# An antibody Fv against a Planctomycetia response regulatory domain

The starting design was an antibody Fv directed at a response regulatory domain-containing protein from Planctomycetia. All structures and binding outcomes here are predictions from modelled interfaces, and none was measured. Residues are numbered sequentially along each chain.

Target: MIAYLSHDQVNRTLVRRMARRLGLDLVVLSLKEADQAVAADLLVLDLDSLPSDTRSKLFLRVGNGELRSGVAVHSYHLTSSEARTLQVAGVRVTRRLTAAVFVVRKLAVA

Starting design: VH: EVQLVESGGGLVQPGGSLRLSCAASGFSFNKYFMHWVRQAPGKGLEWLGEISTRSGKTNYADSVKGRFTISADTSKNTAYLQMNSLRAEDTAVYYCARETIIDYGLLLDYWGQGTLVTVSS VL: DIQMTQSPSSLSASVGDRVTITCRASQDIYDKLAWYQQKPGKAPKLLIYSADTLQSGVPSRFSGSGSGTDFTLTISSLQPEDFATYYCQQALDDPLTFGQGTKVEIK

Predicted complex (target, then binder):
Amino acid sequence: MIAYLSHDQVNRTLVRRMARRLGLDLVVLSLKEADQAVAADLLVLDLDSLPSDTRSKLFLRVGNGELRSGVAVHSYHLTSSEARTLQVAGVRVTRRLTAAVFVVRKLAVA
Amino acid sequence: EVQLVESGGGLVQPGGSLRLSCAASGFSFNKYFMHWVRQAPGKGLEWLGEISTRSGKTNYADSVKGRFTISADTSKNTAYLQMNSLRAEDTAVYYCARETIIDYGLLLDYWGQGTLVTVSS
Amino acid sequence: DIQMTQSPSSLSASVGDRVTITCRASQDIYDKLAWYQQKPGKAPKLLIYSADTLQSGVPSRFSGSGSGTDFTLTISSLQPEDFATYYCQQALDDPLTFGQGTKVEIK
């Protein structure tokens, strides 16, 4: 199962439309539904949509090596420190949400 | 017939401002991303930014972030590029382009003719 | 950012010649590569997308190949209207980035 997690309703709507056009079986989750992401084999995170305390906790976990495998993120607003933390952890990063979904789809097929 | 027509280019002094328009016709403007791309004389193509006409969300190249603003008016089928704090290196032909909805992104299938912006003392 | 490097920067060829232009991406872009043609004083025109798919109305003498990081545009028999500058562009992610261009000139 592939999941997309975003607090941004517009981004969730765009990802649902893209998944339909691609024939991709992808579950779109709001932040309130985040517990359902545990079952996902691959997870795409809308990093810019996260509240600041959630974002901070995420980066702390990534820095400690505590992030699950199979995670990709998209963000237009990474600091240099955040980008380095994600790179060291091997987390795939894109800016555009459609690029993130495309890359995860390619990983699922591979 | 898809058409994009840029206007608003001209001569402006360093530190000045200019607003470019991109009038669109022949397609459902509110379904597409619109992009701005520039080309300095004798140089290659440089992407400047995009706008989703559906959501109004924008993204910018680092070289222009904070100085340039992209907007759109769907009632007029027109995209805009507001350029502030202009520098000599901003001298270029400015193109608007439509992102195709085929192949799911980042392909610029129709371009306007371009409008020249010259930033000179 | 994904950097695109084209080769050669320019070439001279005669009508009827086979012309090959290469493009290299700084990271894997899968098949998300486009080719554009630009004539002097004109806007670029999309020729090829998804590395090998011709845009509608593009003559069959144009072809594209490659995936991953290495891509090729081929003109099988150069015509007078093909003298132009050609650009590759990665179509995977923002910022959109272009190769520096290849100018194809008459010999």
């Amino acid at each position: 199962m592939i999941a997309y997690l975003s607090h941004d309703q517009v981004n969730r709507t765009l990802v649902r439309r893209m998944a339909r056009r691609l024939g991709l079986d992808l579950v779109v989750l709001s932040l309130k539904e985040a517990d359902q992401a545990v079952a996902a084999d691959l997870l795409v995170l809308d990093l810019d949509s996260l509240p600041s305390d959630t974002r901070s906790k995420l980066f702390l976990r990534v820095g400690n090596g505590e992030l699950r495998s199979g995670v990709a993120v998209h963000s237009y607003h990474l600091t240099s420190s955040e980008a380095r933390t994600l790179q060291v952890a091997g987390v795939r990063v894109t800016r555009r949400l459609t690029a993130a979904v495309f890359v995860v789809r390619k990983l699922a097929v591979a | 017939e898809v058409q994009l027509v840029e206007s608003g280019g001209g001569l402006v002094q360093p530190g000045g401002s200019l607003r470019l328009s991109c009038a669109a016709s022949g397609f459902s403007f509110n379904k597409y991303f619109m992009h701005w791309v520039r080309q300095a004389p004798g140089k290659g193509l440089e992407w400047l930014g995009e706008i989703s006409t559906r959501s109004g969300k924008t993204n910018y190249a680092d070289s222009v972030k904070g100085r340039f603003t992209i907007s759109a008016d769907t009632s007029k089928n027109t995209a805009y590029l507001q350029m502030n704090s202009l520098r000599a290196e901003d001298t270029a032909v400015y193109y608007c382009a439509r992102e195709t909805i085929i192949d799911y992104g980042l392909l610029l299938d129709y371009w306007g003719q371009g409008t020249l912006v010259t930033v000179s003392s | 950012d994904i950097q695109m490097t084209q080769s050669p920067s320019s070439l001279s060829a005669s009508v009827g010649d086979r012309v090959t232009i290469t493009c290299r991406a700084s990271q894997d872009i899968y098949d998300k590569l486009a080719w554009y043609q630009q004539k002097p004083g004109k806007a670029p025109k999309l020729l090829i997308y998804s590395a090998d798919t011709l845009q509608s109305g593009v003559p069959s003498r144009f072809s594209g190949s490659g995936s991953g990081t290495d891509f090729t545009l081929t003109i099988s028999s150069l015509q007078p209207e093909d003298f132009a500058t050609y650009y590759c562009q990665q179509a995977l992610d923002d910022p959109l980035t272009f190769g520096q261009g290849t100018k194809v000139e008459i010999k």

The Fv sat across a positively charged target loop and its neighbouring helices. Target R96 paired with heavy E99 and lay against heavy F33 and L106. Light D93 hydrogen-bonded to the loop's backbone, while light D94 and heavy N59 bonded to target Y76. Light Y30, K32 and L92 gathered around target F102, and heavy K57 reached target D8.

Each trial made one change to the incumbent, the best design up to that point.

## The light chain along the basic loop and helix

In silico, the light D93Y variant's affinity fell far below the starting design's. The aspartate had hydrogen-bonded to the backbone of target R95 and R96 and touched T94 and A99. With tyrosine, the Fv could not be placed reliably. A bulky, neutral ring was probably a poor substitute for a compact acid so close to the backbone.

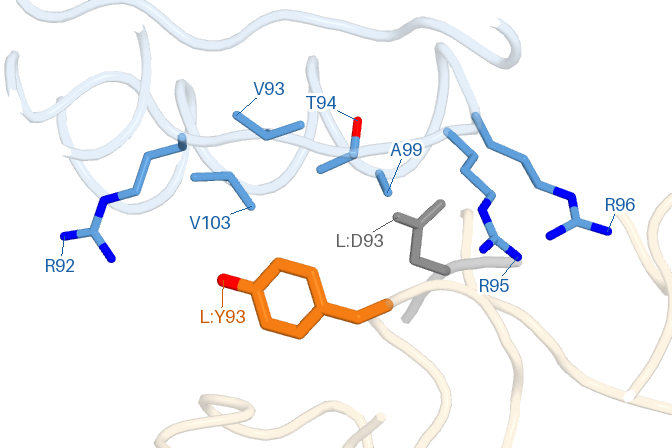
Light D93Y near target T94, R95, R96 and A99, with the old side chain gray, the new one orange and target residues blue. Throughout, dashed lines are the polar contacts of just the one model drawn; the text follows the consensus of the predictions, so the two can differ.

Light Y30M was predicted to strengthen binding and became the incumbent. Methionine kept the tyrosine's contacts with target F102, V103 and K106, and its flexible, nonpolar chain may have fitted this helical patch better. Elsewhere, light D28 gained a salt bridge to target K106, light K32 came near the similarly charged target R105, and heavy Y104 lost touch with target L22. Subsequent trials carried M30.

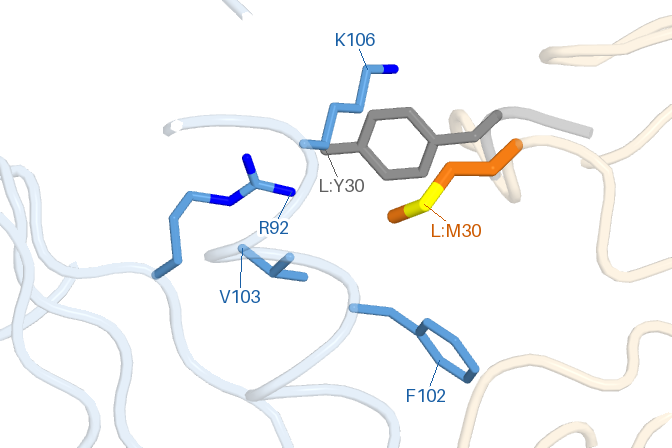
Light Y30M beside target F102, V103 and K106.

The complex bearing light D94L was likely much looser than the incumbent's. The aspartate had hydrogen-bonded to target Y76 and rested against R96. Leucine, which offers neither charge nor side-chain hydrogen bonds, gave no dependable binding mode.

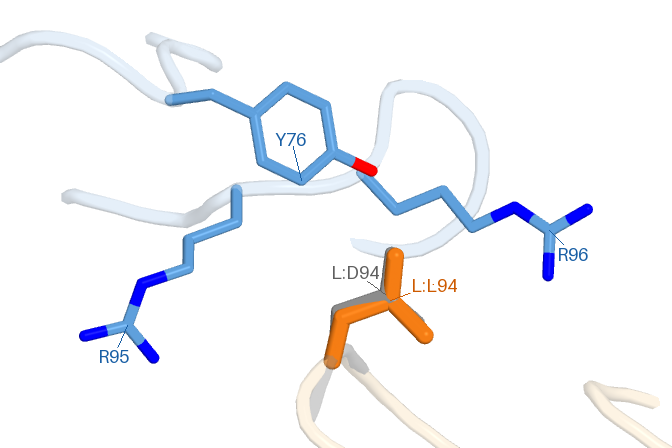
Light D94L laid onto the earlier pose, with target Y76, R95 and R96.

## Around target R96, Y76 and D8

Heavy L106D sharply lowered computed affinity. The leucine had lain against target R96, and the aspartate variant had no settled orientation. An acid might seem to suit an arginine, but heavy E99 already supplied one, and the position may have needed to provide nonpolar cover instead.

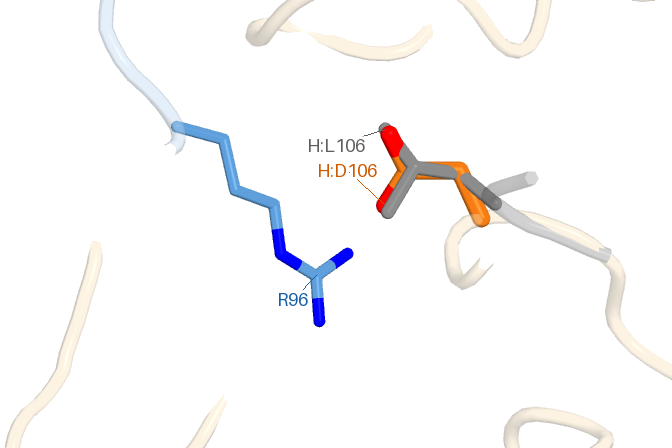
Heavy L106D laid onto the earlier pose, with target R96.

Heavy N59K was predicted to weaken binding greatly. The asparagine had touched and hydrogen-bonded to target Y76, whereas lysine left the complex poorly defined. A longer, positive side chain was plausibly unwelcome so near the target's arginines.

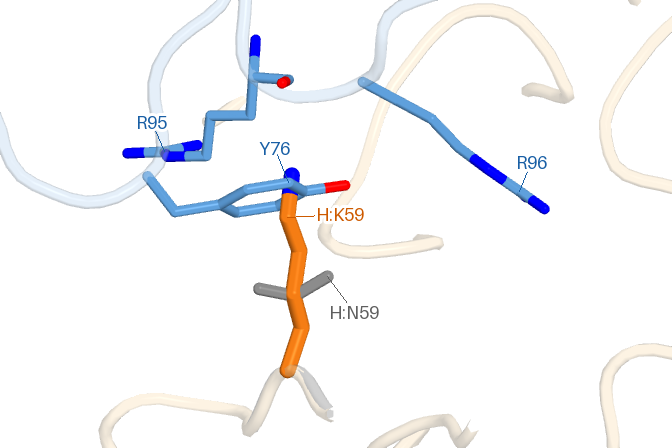
Heavy N59K laid onto the earlier pose, with target Y76, R95 and R96.

With heavy K57N, the modelled complex was far looser than the incumbent's. The lysine had formed a salt bridge with target D8, an acid on an otherwise largely basic surface. Asparagine is shorter and neutral, which may explain why no trustworthy arrangement emerged.

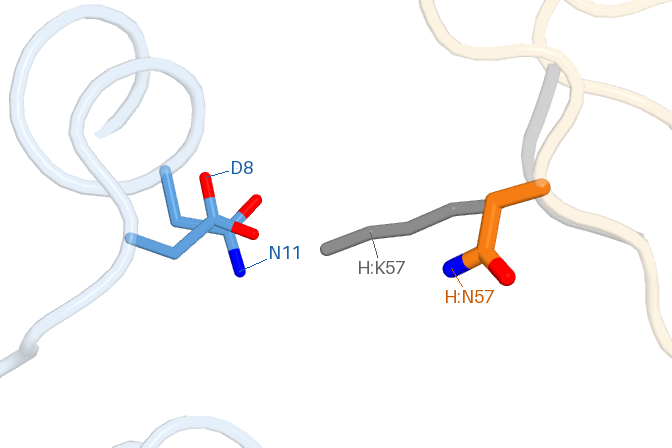
Heavy K57N laid onto the earlier pose, with target D8 and N11.

In silico, light D94R dropped affinity far below the incumbent's. It replaced the acid bonded to target Y76 with a positive charge beside R95 and R96, and the Fv's placement became uncertain. Since leucine had also fared badly, losing the acid probably mattered even without added repulsion.

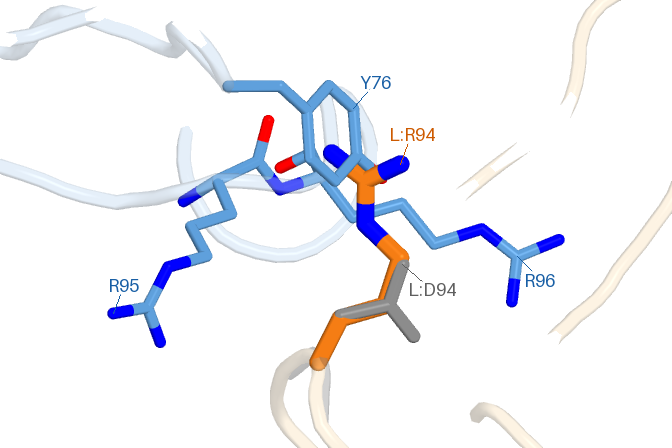
Light D94R laid onto the earlier pose, with target Y76, R95 and R96.

Light D93S was expected to weaken binding severely. Serine is small and polar, yet the model could not position this variant with confidence. Bulk alone therefore seemed an incomplete explanation for the tyrosine result, and the aspartate's bonds to the backbone of target R95 and R96 looked important.

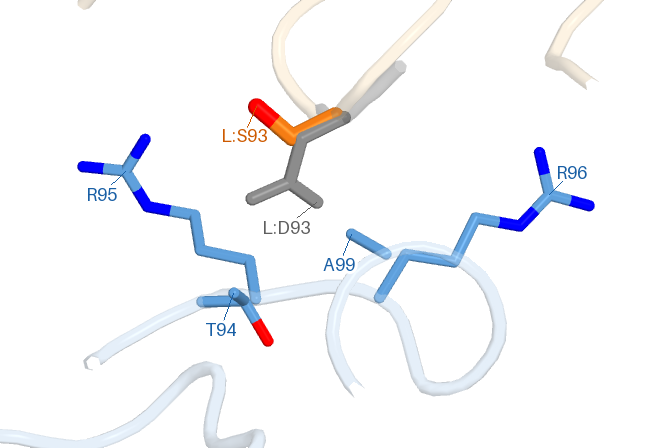
Light D93S laid onto the earlier pose, with target T94, R95, R96 and A99.

The complex carrying heavy E50A was likely much looser. In the incumbent, E50 joined heavy E99 in forming salt bridges to target R96. Alanine removed one of these acids and no clear binding mode remained, suggesting that the arginine needed both.

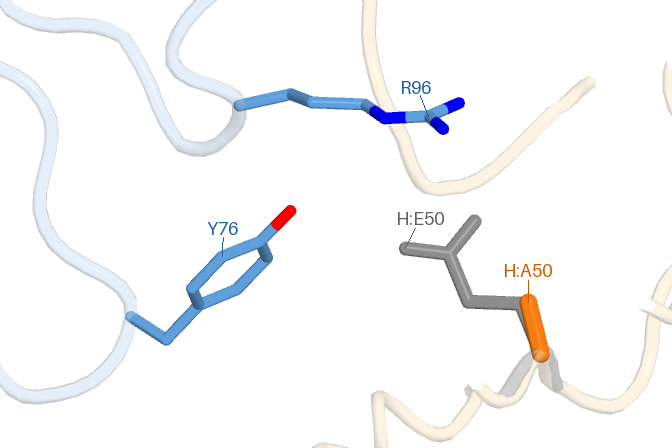
Heavy E50A laid onto the earlier pose, with target Y76 and R96.

Computed affinity declined steeply with light D93N. Asparagine nearly matches aspartate in shape, but it too produced no reliable complex. Together, the substitutions here pointed to the carboxylate itself, whose charged oxygens suit the backbone NH groups of a basic loop such as target R95 and R96.

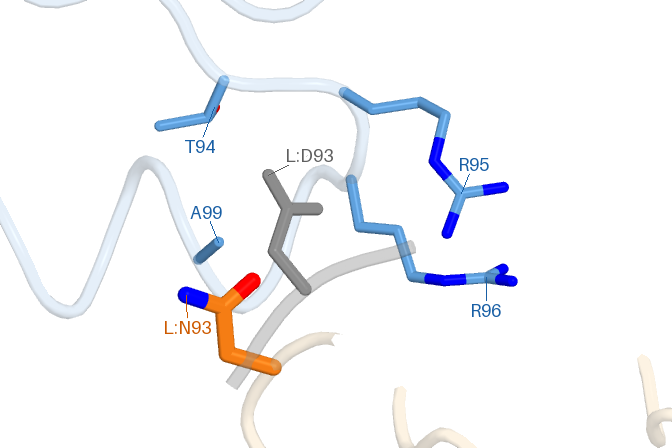
Light D93N beside target T94, R95, R96 and A99.

## The target F102 patch

Light K32Y weakened predicted binding by a wide margin. The lysine had rested against target F102, close to R105. Tyrosine might have relieved the charge repulsion and met the phenylalanine ring, but the Fv found no stable placement. The contacts did not explain this.

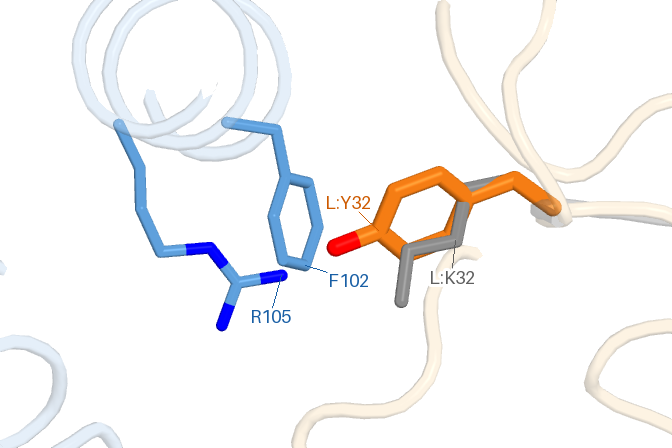
Light K32Y laid onto the earlier pose, with target F102 and R105.

The light L92Q complex was likely far looser than the incumbent's. Leucine had nestled against target A99 and F102, and the glutamine variant could not be docked convincingly. A polar amide presumably suited these nonpolar neighbours poorly.

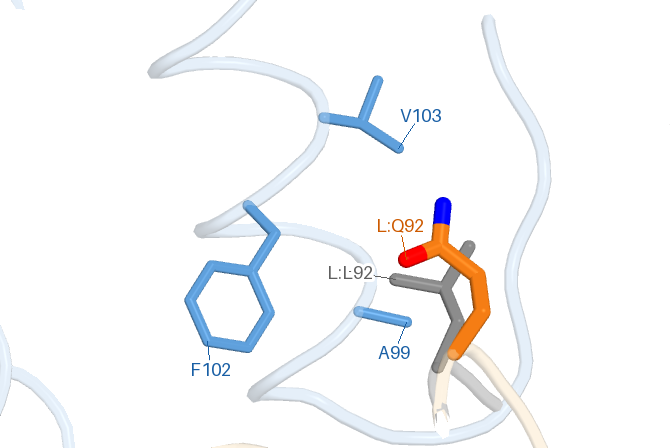
Light L92Q laid onto the earlier pose, with target A99, F102 and V103.

## Heavy-chain loops and the edges of the site

In silico, the heavy L106K variant lost a great deal of affinity. Lysine replaced the leucine against target R96, and the binding mode was again unresolved. With both charges disfavoured here, nonpolar contact seemed the likeliest requirement.

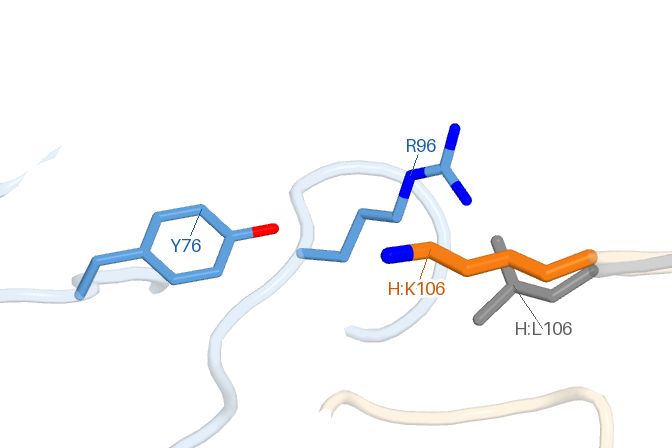
Heavy L106K laid onto the earlier pose, with target Y76 and R96.

Heavy S55A was predicted to weaken binding markedly. The serine had no consistent target contact, so the interface did not explain why alanine left the Fv's position uncertain. The loop's shape may have depended on it, or the modelled complex may simply have been fragile, which cautions against overreading other large losses.

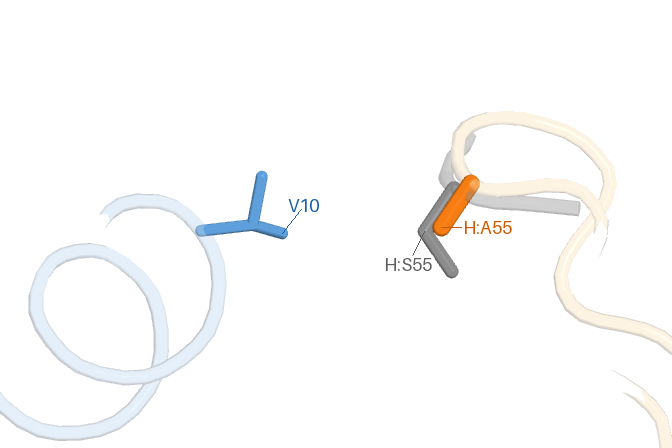
Heavy S55A laid onto the earlier pose, with target V10.

With light M30R, the complex was likely much looser than the incumbent's. Methionine had covered target F102, V103 and K106. The Fv now adopted a different pose, in which the arginine formed a salt bridge with target D8, hydrogen-bonded to N11 and touched V10. The original patch, next to target K106, probably preferred an uncharged residue such as tyrosine or methionine, and the new contacts did not compensate.

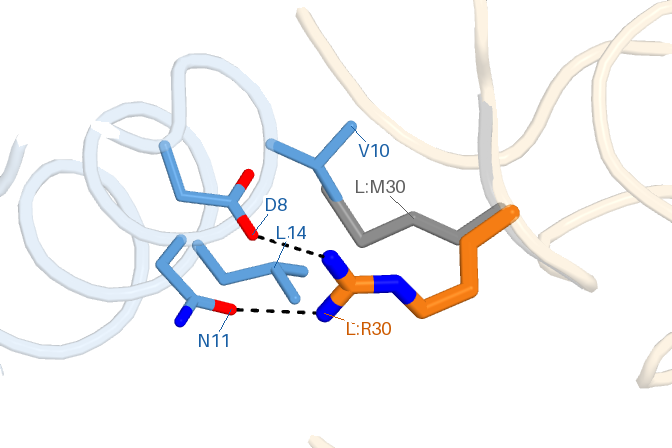
Light M30R, with the old binder laid onto the new pose, near target D8, V10, N11 and L14.

## Aromatic side chains facing target R96 and F102

Computed affinity improved with heavy F33H, which joined light M30 in the new incumbent. Phenylalanine had lain against target R96, whereas histidine only grazed it, and heavy N59 lost its hydrogen bond to target Y76. These contacts did not account for the gain, although a smaller, polar ring may have been easier to accommodate beside the arginine and its acidic partners.

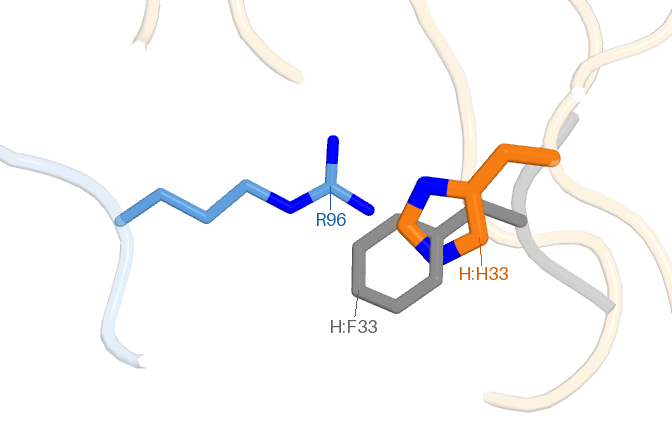
Heavy F33H beside target R96.

Light K32Y, tried on this new background, was predicted to weaken binding greatly. Tyrosine kept the lysine's contact with target F102 and added K106, but the pose shifted. Light D31 gained a salt bridge to target K106 and light D94 gained contact with R96, while heavy Y104 lost target M18, R21 and F102. That loss may have outweighed the gains, and on both backgrounds the ring seemed incompatible with the incumbent's seating.

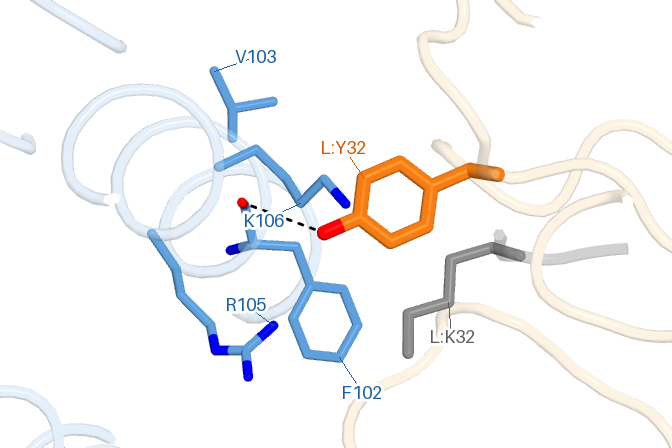
Light K32Y beside target F102, V103, R105 and K106.

## What the target wants

The best design carried light Y30M + heavy F33H. It was predicted to bind better than the starting design, with a moderately confident interface.

Final design: VH: EVQLVESGGGLVQPGGSLRLSCAASGFSFNKYHMHWVRQAPGKGLEWLGEISTRSGKTNYADSVKGRFTISADTSKNTAYLQMNSLRAEDTAVYYCARETIIDYGLLLDYWGQGTLVTVSS VL: DIQMTQSPSSLSASVGDRVTITCRASQDIMDKLAWYQQKPGKAPKLLIYSADTLQSGVPSRFSGSGSGTDFTLTISSLQPEDFATYYCQQALDDPLTFGQGTKVEIK

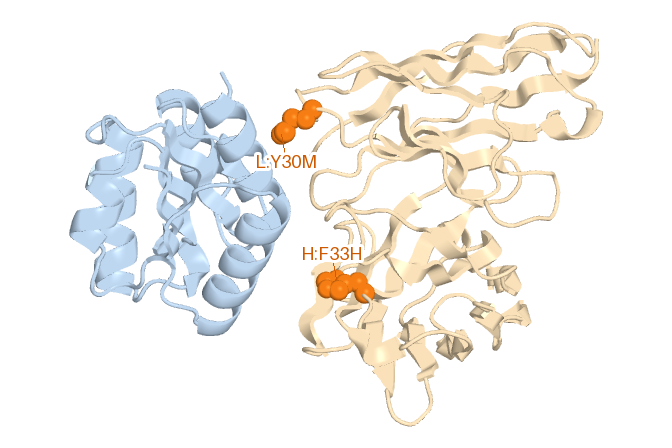
The whole final complex, with the target pale blue, the binder pale orange and side chains that differ from the start as orange spheres.

The predictions favoured acids around the target's basic loop: heavy E50 and E99 for R96, light D93 for the loop backbone, and light D94 for neighbouring Y76. Beside R96, they preferred leucine to either charge at heavy 106, and histidine to phenylalanine at heavy 33. On the F102 helix, they favoured nonpolar side chains, with methionine at light 30 and leucine at light 92. Heavy E99 and Y104 and light D1 and D28 also contacted the target in the final model, but were never varied.

The predictions argued against removing the tested acids, even by a swap as mild as aspartate to asparagine, and against adding positive charge at light 30 or 94 or heavy 59 or 106. They also favoured keeping light K32 over tyrosine, and leaving heavy S55 and K57 alone, although neither of those two held a steady target contact in the final model.